The target was the small subunit of bacterial 3-isopropylmalate dehydratase.

Target sequence: MRFTGRCWKFGDNIPTDRLVKSKYVFEPMEEIVRHVLEDLNPEFPRQVRSGDIVVAGRHFGQSSGRAIATKALRATGIGCVVADTFARTFYRNCFEIGLPALALDGATALVSDGDEITVDIATGEFRNETTGATRSAEPADPFLLQMLEAGGLIKLAASRSDLFA

Starting binder sequence: MKVSIEENKEKGTFNVYYTKDGEKKPKSEKDLSLDETKELFFDFVIDDKIDNFDEALKQLLKILALYQ

In silico complex, binder last:
């Protein structure tokens, strides 16, 4: 699971209501996507392209465990999200819905906005193609990777029909 | 550890039974919501080793299919 794209850099302690503001949580996903992270970087929802990579600091996705924030972030078309650390529930929600995620201590120190980044979620390898910097992270638990490879928990269930024979 | 999951149809809740390595009696978390059951299963997968993983996964997926 290798992803290459433009980096969108964010800071520490981004709660789920900064990912998706409360006033949008009941709107159609097409509308929600236009506002993801807009208060932190108004260019992100306007200019994010398929395969781009979000790199954030510590405690990304803190506060409530509402899956709408994770779903909205995925719906922007990013290839994956990297953070120094994630809130536990947000991290698991990523894998559950098939959004690739990598926890890499010091990730924000390795990047600037606009850098080209390559991430391998299965191995934990991280490369800043713009600067040449490399790092290795602990890969996710094998079950979380299994969910990602299937495209999320629902798709994993469909792929494990052998359990129901 | 060994894990099993059952639905309490009367209450519309779920019970999770687990026996940690070296312990003789199962412990339980009772009257969980579907989300709480899923989160507890993930806690066990990540923090512990589930010896009967395929059977426990099957039980979870059956429950999730009923409430999709």
């Amino acid at each position: 699971m290798r992803f290459t794209g433009r980096c969108w850099k964010f800071g520490d302690n981004i709660p789920t209501d900064r990912l998706v503001k409360s006033k949008y949580v009941f709107e159609p996903m097409e509308e929600i996507v236009r506002h993801v992270l807009e208060d932190l970087n108004p260019e992100f929802p306007r200019q994010v392209r398929s395969g781009d990579i979000v790199v954030a600091g510590r405690h990304f996705g803190q506060s409530s465990g509402r899956a709408i924030a994770t779903k909205a972030l995925r719906a922007t078309g990013i290839g994956c999200v990297v953070a120094d650390t994630f809130a536990r529930t947000f991290y698991r929600n990523c894998f559950e819905i098939g959004l690739p995620a990598l926890a890499l201590d010091g990730a924000t120190a390795l990047v600037s906005d606009g850098d080209e980044i390559t991430v391998d979620i299965a191995t934990g390898e991280f490369r800043n193609e713009t600067t040449g910097a490399t790092r290795s992270a602990e890969p996710a638990d094998p079950f979380l990777l299994q969910m990602l490879e299937a495209g999320g928990l629902i798709k994993l269930a469909a792929s494990r029909s052998d359990l129901f024979a | 550890m060994k894990v099993s999951i059952e639905e309490n149809k009367e209450k519309g809740t779920f019970n999770v039974y687990y026996t940690k390595d070296g312990e003789k009696k199962p412990k339980s978390e009772k009257d969980l919501s579907l989300d709480e059951t899923k989160e507890l299963f993930f806690d066990f997968v990540i923090d512990d080793k589930i010896d009967n993983f395929d059977e426990a996964l099957k039980q979870l997926l059956k429950i999730l299919a009923l409430y999709q």

All structures and binding effects were predicted by computation, with nothing measured experimentally.

## Candidate 1: Q68H

Q68H put histidine at the binder's C-terminal loop position. The starting design had no reliable placement on the target, so the partners of Gln68 were unknown. Predicted affinity stayed about level, and the start remained the working design. The candidate could not be placed reliably either.

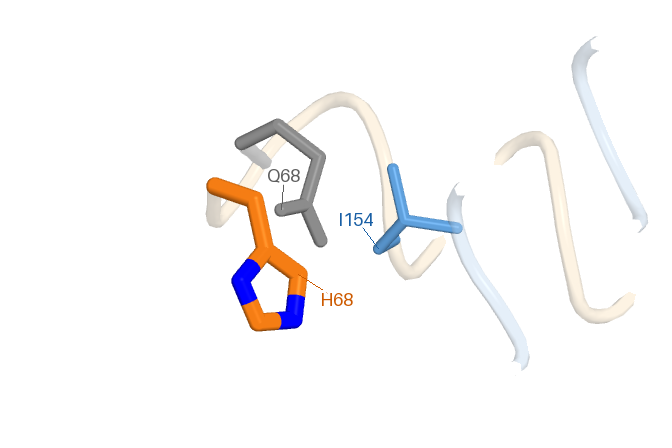
Q68H, with the old side chain in gray, the new one in orange and target Ile154 in blue. Each close-up shows one of several predicted models, with close polar atoms joined by dashes; the text goes by what most predictions agree on, which may be fewer bonds.

## Candidate 2: D54M/Q68V

D54M/Q68V made two polar binder residues hydrophobic: Asp54 in the second helix and the terminal Gln68, neither with known contacts. The predicted effect was negative. The binding geometry remained uncertain, and the loss could not be assigned to either replacement.

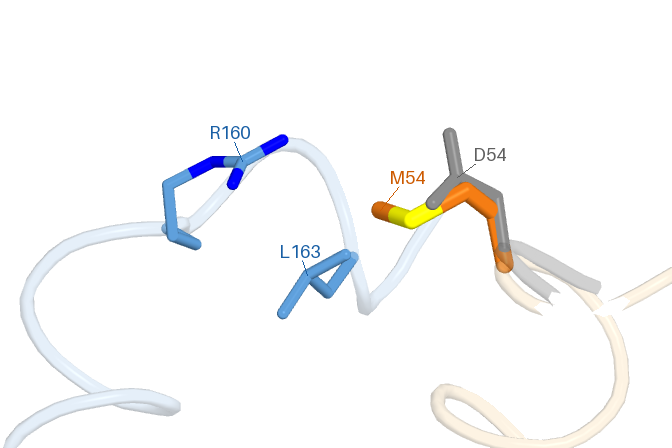
The D54M replacement, shown with target Arg160 and Leu163.

## Candidate 3: L64Q

L64Q exchanged binder Leu64, a second-helix residue with undetermined partners, for polar glutamine. Predicted binding was essentially unchanged, and the replacement was not kept. With neither complex well defined, the tie said little about what this position preferred.

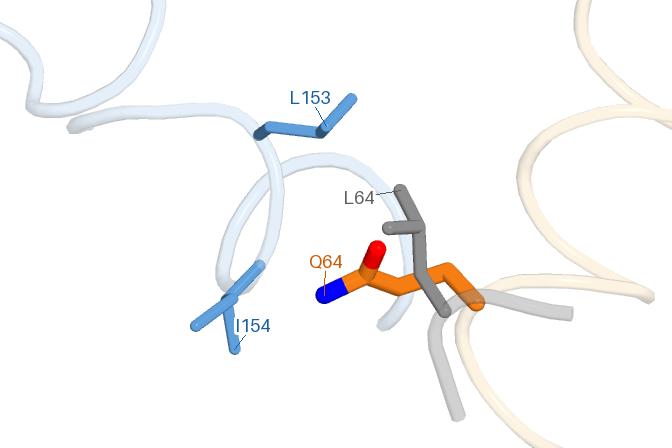
L64Q alongside target Leu153 and Ile154.

## Candidate 4: F42S

F42S replaced Phe42 in the binder's first helix with a small, polar serine. No contacts had been established for the ring. This candidate was a poorer predicted binder. Losing a large hydrophobic surface was a plausible cause, although no dependable complex emerged to support that reading.

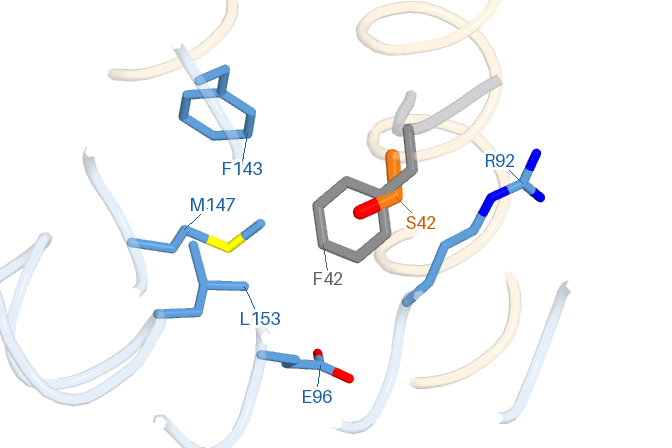
F42S with target Arg92, Glu96, Phe143, Met147 and Leu153.

## Candidate 5: K38T

K38T substituted threonine for binder Lys38, a first-helix residue whose partners were also unresolved. Predicted affinity fell. No contacts could be assigned to explain it, but the lost positive charge or threonine's lower preference for helices may have contributed.

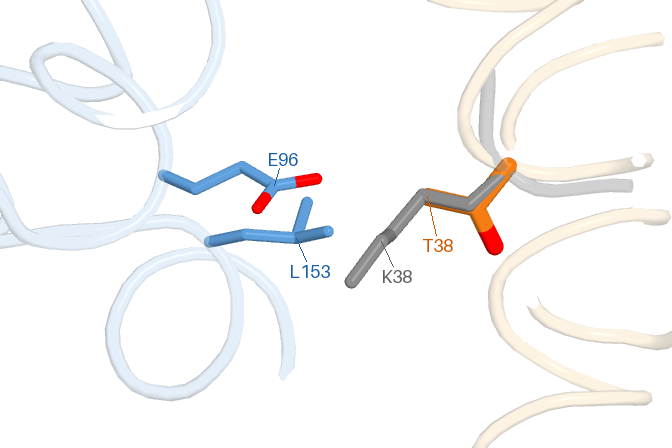
K38T with target Glu96 and Leu153.

## Candidate 6: D54F

D54F put an aromatic ring in place of binder Asp54, which had no established target partner. The candidate was predicted to bind more weakly, and its placement remained doubtful. Both candidates that had made this position hydrophobic lost ground, tentatively suggesting that its charge or polarity was useful.

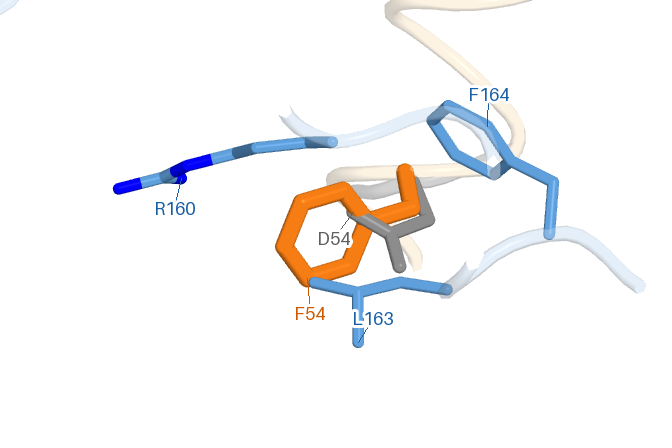
D54F with target Arg160, Leu163 and Phe164, the old binder superimposed on the new pose.

## Candidate 7: K58W

K58W introduced bulky tryptophan into the binder's second helix, where the contacts of Lys58 were unknown. The effect on predicted binding was negative. Trading a flexible, charged side chain for a rigid ring system produced no trustworthy complex, leaving the cause open.

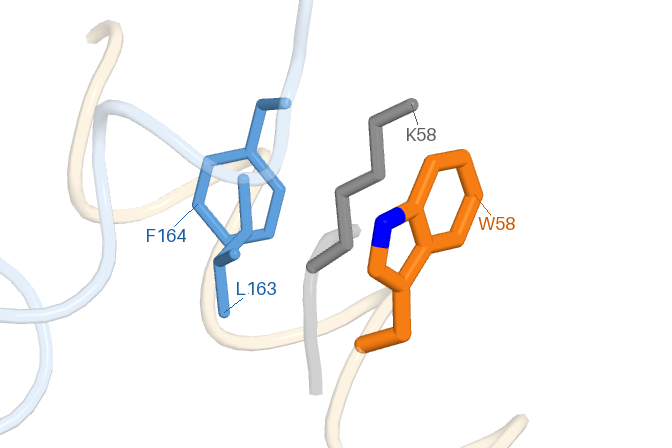
K58W alongside target Leu163 and Phe164.

## Candidate 8: L61I

L61I changed binder Leu61, another second-helix residue without defined contacts, to its isomer isoleucine. Predicted affinity hardly moved, so the start remained the working design. Ile61 did rest against target Ala157 and Phe164 in the model, but those hydrophobic contacts brought no evident advantage.

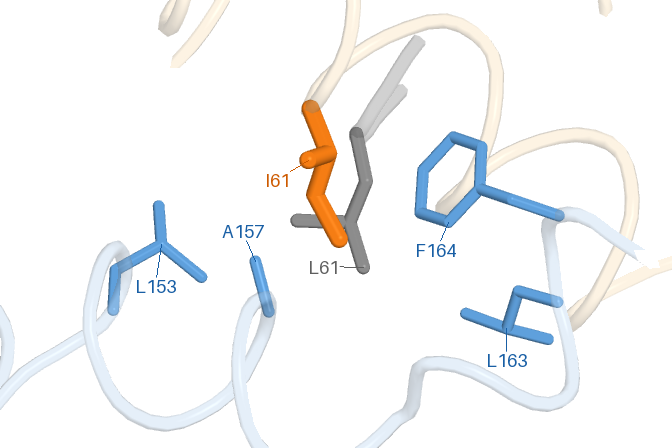
L61I with target Leu153, Ala157, Leu163 and Phe164.

## Candidate 9: I46L/L64I

I46L/L64I made one isomer exchange in each binder helix. Neither Ile46 nor Leu64 had assignable contacts. Predicted affinity rose sharply, and this candidate became the working design.

Binder Leu46 lay against target Arg88 and Tyr91, while binder Ile64 met a hydrophobic patch formed by target Leu153, Ile154 and Ala157. The replacements moved side-chain branch points without altering size or charge, so improved shape matching was a likely explanation. Neither was tried alone, and the credit belonged to the pair.

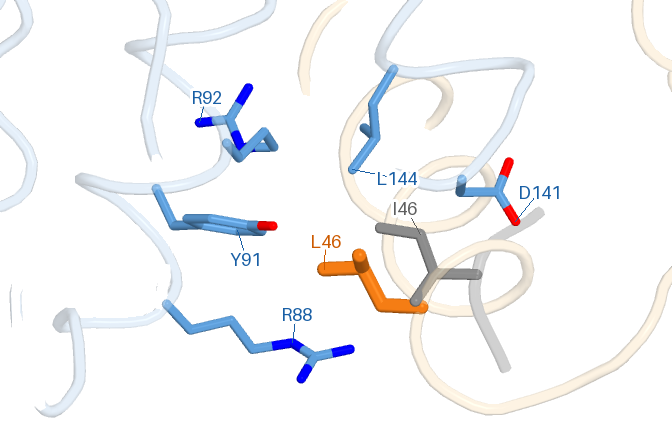
The I46L replacement with target Arg88, Tyr91, Arg92, Asp141 and Leu144.

## Candidate 10: D54E

D54E lengthened the acidic side chain at binder position 54 by one methylene group. In the working design, Asp54 made no consistent contact with the target. The candidate was predicted to bind more tightly, and the replacement was carried forward.

Glu54 formed a salt bridge with target Arg160, probably because its carboxylate could reach farther. That apparently outweighed two possible costs: it sat near the similarly charged target Asp162, and binder Leu61 lost its contact with Arg160.

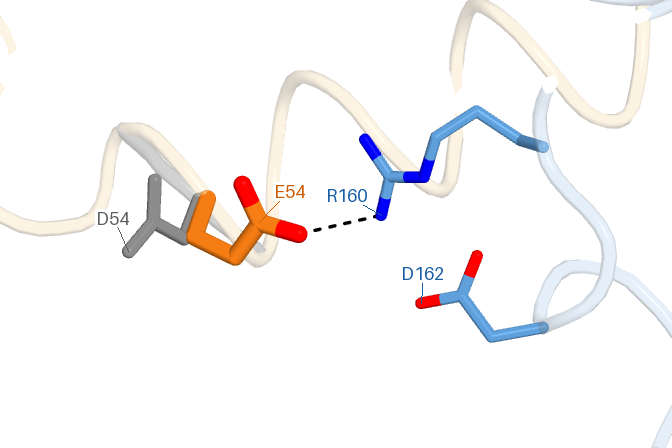
D54E with target Arg160 and Asp162.

## Candidate 11: F42I/L46V

F42I/L46V placed smaller, beta-branched residues at two positions in the binder's first helix. Phe42 had touched target Arg92, Phe143, Met147 and Leu153, and Leu46 had touched target Arg88 and Tyr91. The predicted effect was strongly negative, and the pair was dropped.

The binder adopted a different orientation, with Ile42 against target Leu153 and Ile154, and Val46 against target Ala67 and Asn93. The smaller side chains may have been unable to fill the previous interface, although their separate effects were unresolved.

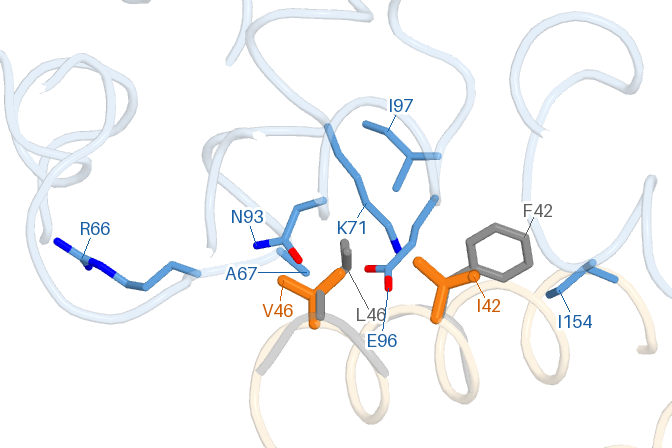
F42I/L46V with target residues including Ala67, Asn93 and Ile154, the old binder superimposed on the new pose.

## Candidate 12: V45A

V45A trimmed binder Val45, which had contacted target Asp141 and Phe143 from the first helix. The result was a better predicted binder and became the working design.

Ala45 retained the Phe143 contact, and its neighbors changed partners. Binder Phe42 gained target Glu96, while binder Leu46 gained target Asp141 and Leu144 and lost Tyr91. The smaller residue may have let the helix settle more favorably against the target. Alanine's strong preference for helices could also have helped.

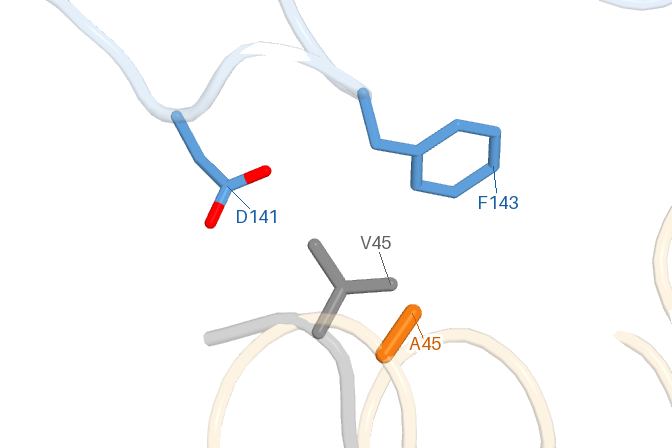
V45A alongside target Asp141 and Phe143.

## Candidate 13: L57F/L61F

L57F/L61F enlarged two leucines in the binder's second helix. Leu57 had contacted target Phe143, while Leu61 sat among target Leu156, Ala157, Leu163 and, in this working design, Arg160 again. Predicted affinity fell steeply, and neither replacement was kept.

The binder could no longer be positioned with confidence. The rings may have crowded sites that already accommodated leucine, but this candidate did not show whether one or both were responsible.

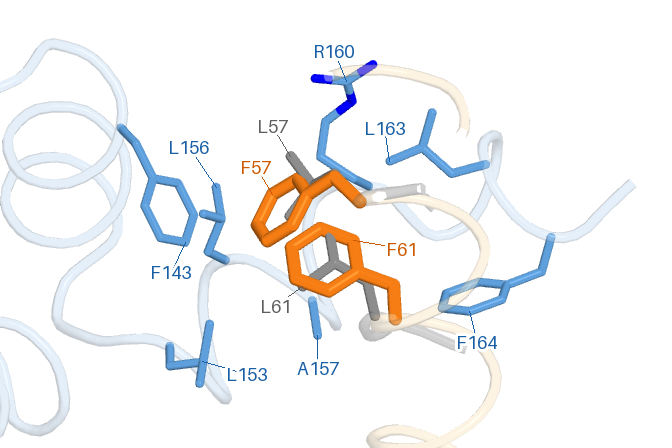
L57F/L61F with target residues including Phe143, Leu156, Ala157, Arg160 and Leu163.

## Candidate 14: L61Y

L61Y changed binder Leu61 alone, putting tyrosine where leucine had met target Leu156, Ala157, Arg160 and Leu163. The candidate was predicted to bind far more weakly.

No reliable arrangement of the complex remained. An aromatic replacement at this position was therefore sufficient for a large predicted loss, perhaps because the ring was too bulky or its hydroxyl was poorly suited to the largely nonpolar site.

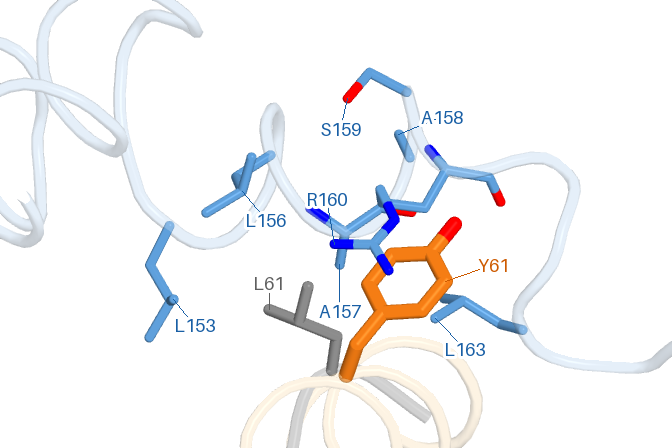
L61Y superimposed on the earlier design's pose, with target residues including Leu156, Ala157, Arg160 and Leu163.

## Candidate 15: F41D/D43S

F41D/D43S added an acid at one position in the binder's first helix and removed one at another. Phe41 had leaned against target Phe143, and Asp43 had formed salt bridges with target Arg88 and Arg92. This was a much poorer predicted binder, and the working design stood.

The new residues had no dependable contacts. Although net charge was preserved, the pair removed both an aromatic contact and a carboxylate positioned beside two arginines. Either loss, or both, could have explained the result.

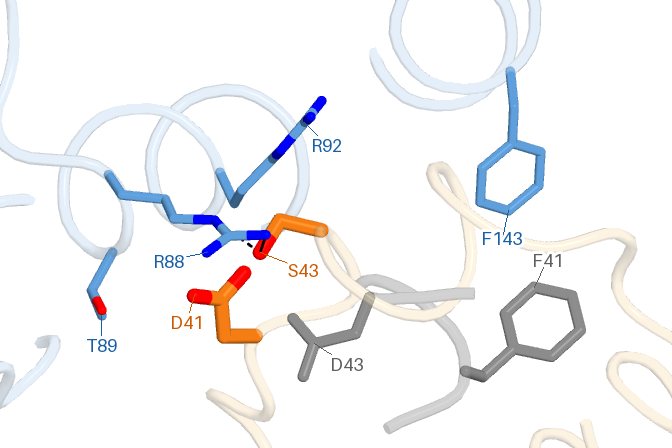
F41D/D43S with target Arg88, Thr89, Arg92 and Phe143.

## Candidate 16: L61I

L61I repeated the replacement from candidate 8, now in a working design where binder Leu61 contacted target Leu156, Ala157, Arg160 and Leu163. Predicted affinity fell by a large margin, and leucine was retained.

The candidate lacked a well-defined binding mode. Since size and hydrophobicity were conserved, branching next to the backbone probably disturbed the fit. The same replacement may have been neutral earlier because the starting design had no settled interface to disrupt.

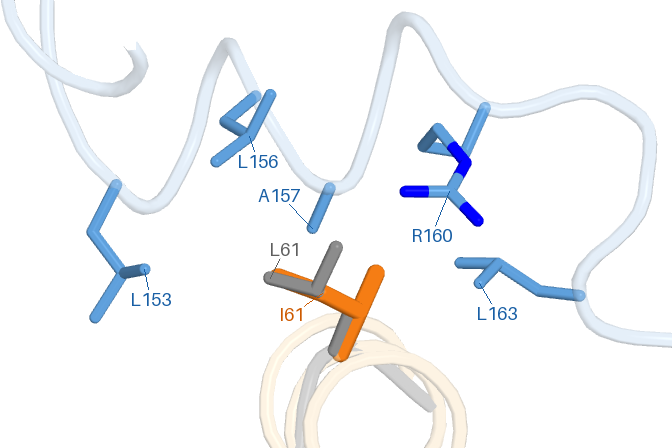
L61I superimposed on the earlier design's pose, with target Leu153, Leu156, Ala157, Arg160 and Leu163.

## The resulting design and what the predictions favored

The best design was candidate 12, carrying V45A/I46L/D54E/L64I. It was a far better predicted binder than the start and had a confidently modelled interface.

Final binder sequence: MKVSIEENKEKGTFNVYYTKDGEKKPKSEKDLSLDETKELFFDFALDDKIDNFEEALKQLLKIIALYQ

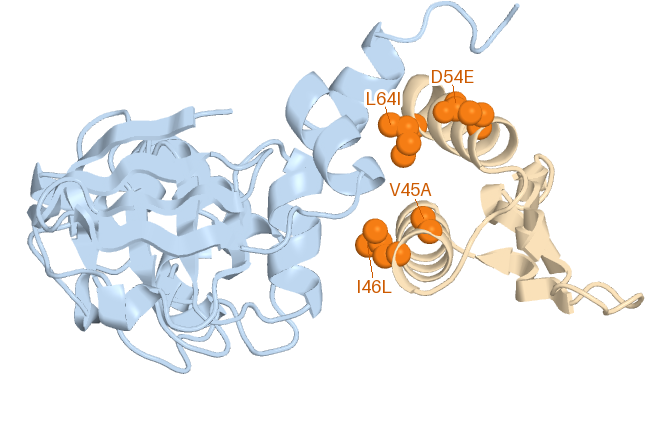
The whole final complex, with the target in pale blue, the binder in pale orange and side chains that differ from the start as orange spheres.

The predictions favored hydrophobic coverage of target Phe143, supplied by binder Phe41, Phe42, Ala45, Phe53 and Leu57. Phe42 also reached target Glu96, Met147 and Leu153, and binder Leu46 lay against target Arg92, Asp141 and Leu144. The preferred first-helix combination was a large ring at 42, a small residue at 45 and leucine at 46.

Along the second helix, aliphatic shape appeared to matter. Leucine was favored at binder position 61, and Ile64, introduced together with Leu46, covered target Leu153, Ile154 and Ala157. Binder Lys62, Ala65 and Leu66 contacted target Phe164, with Lys62 also hydrogen bonding to the backbone of target Leu163.

Complementary charges completed the modelled interface. Binder Asp43 and Asp47 paired with target Arg88 and Arg92, and binder Lys38 and Lys58 paired with target Glu96 and Asp162, respectively. At binder position 54, the predictions favored an acid long enough to reach target Arg160.

They disfavored serine at binder position 42, threonine at 38, phenylalanine at 54 and tryptophan at 58, though these were tried only in the poorly placed starting design. Once the interface was defined, the clearest changes to avoid were tyrosine or isoleucine at 61, shrinking 42 and 46 together, making both 57 and 61 aromatic, and removing the ring at 41 along with the acid at 43.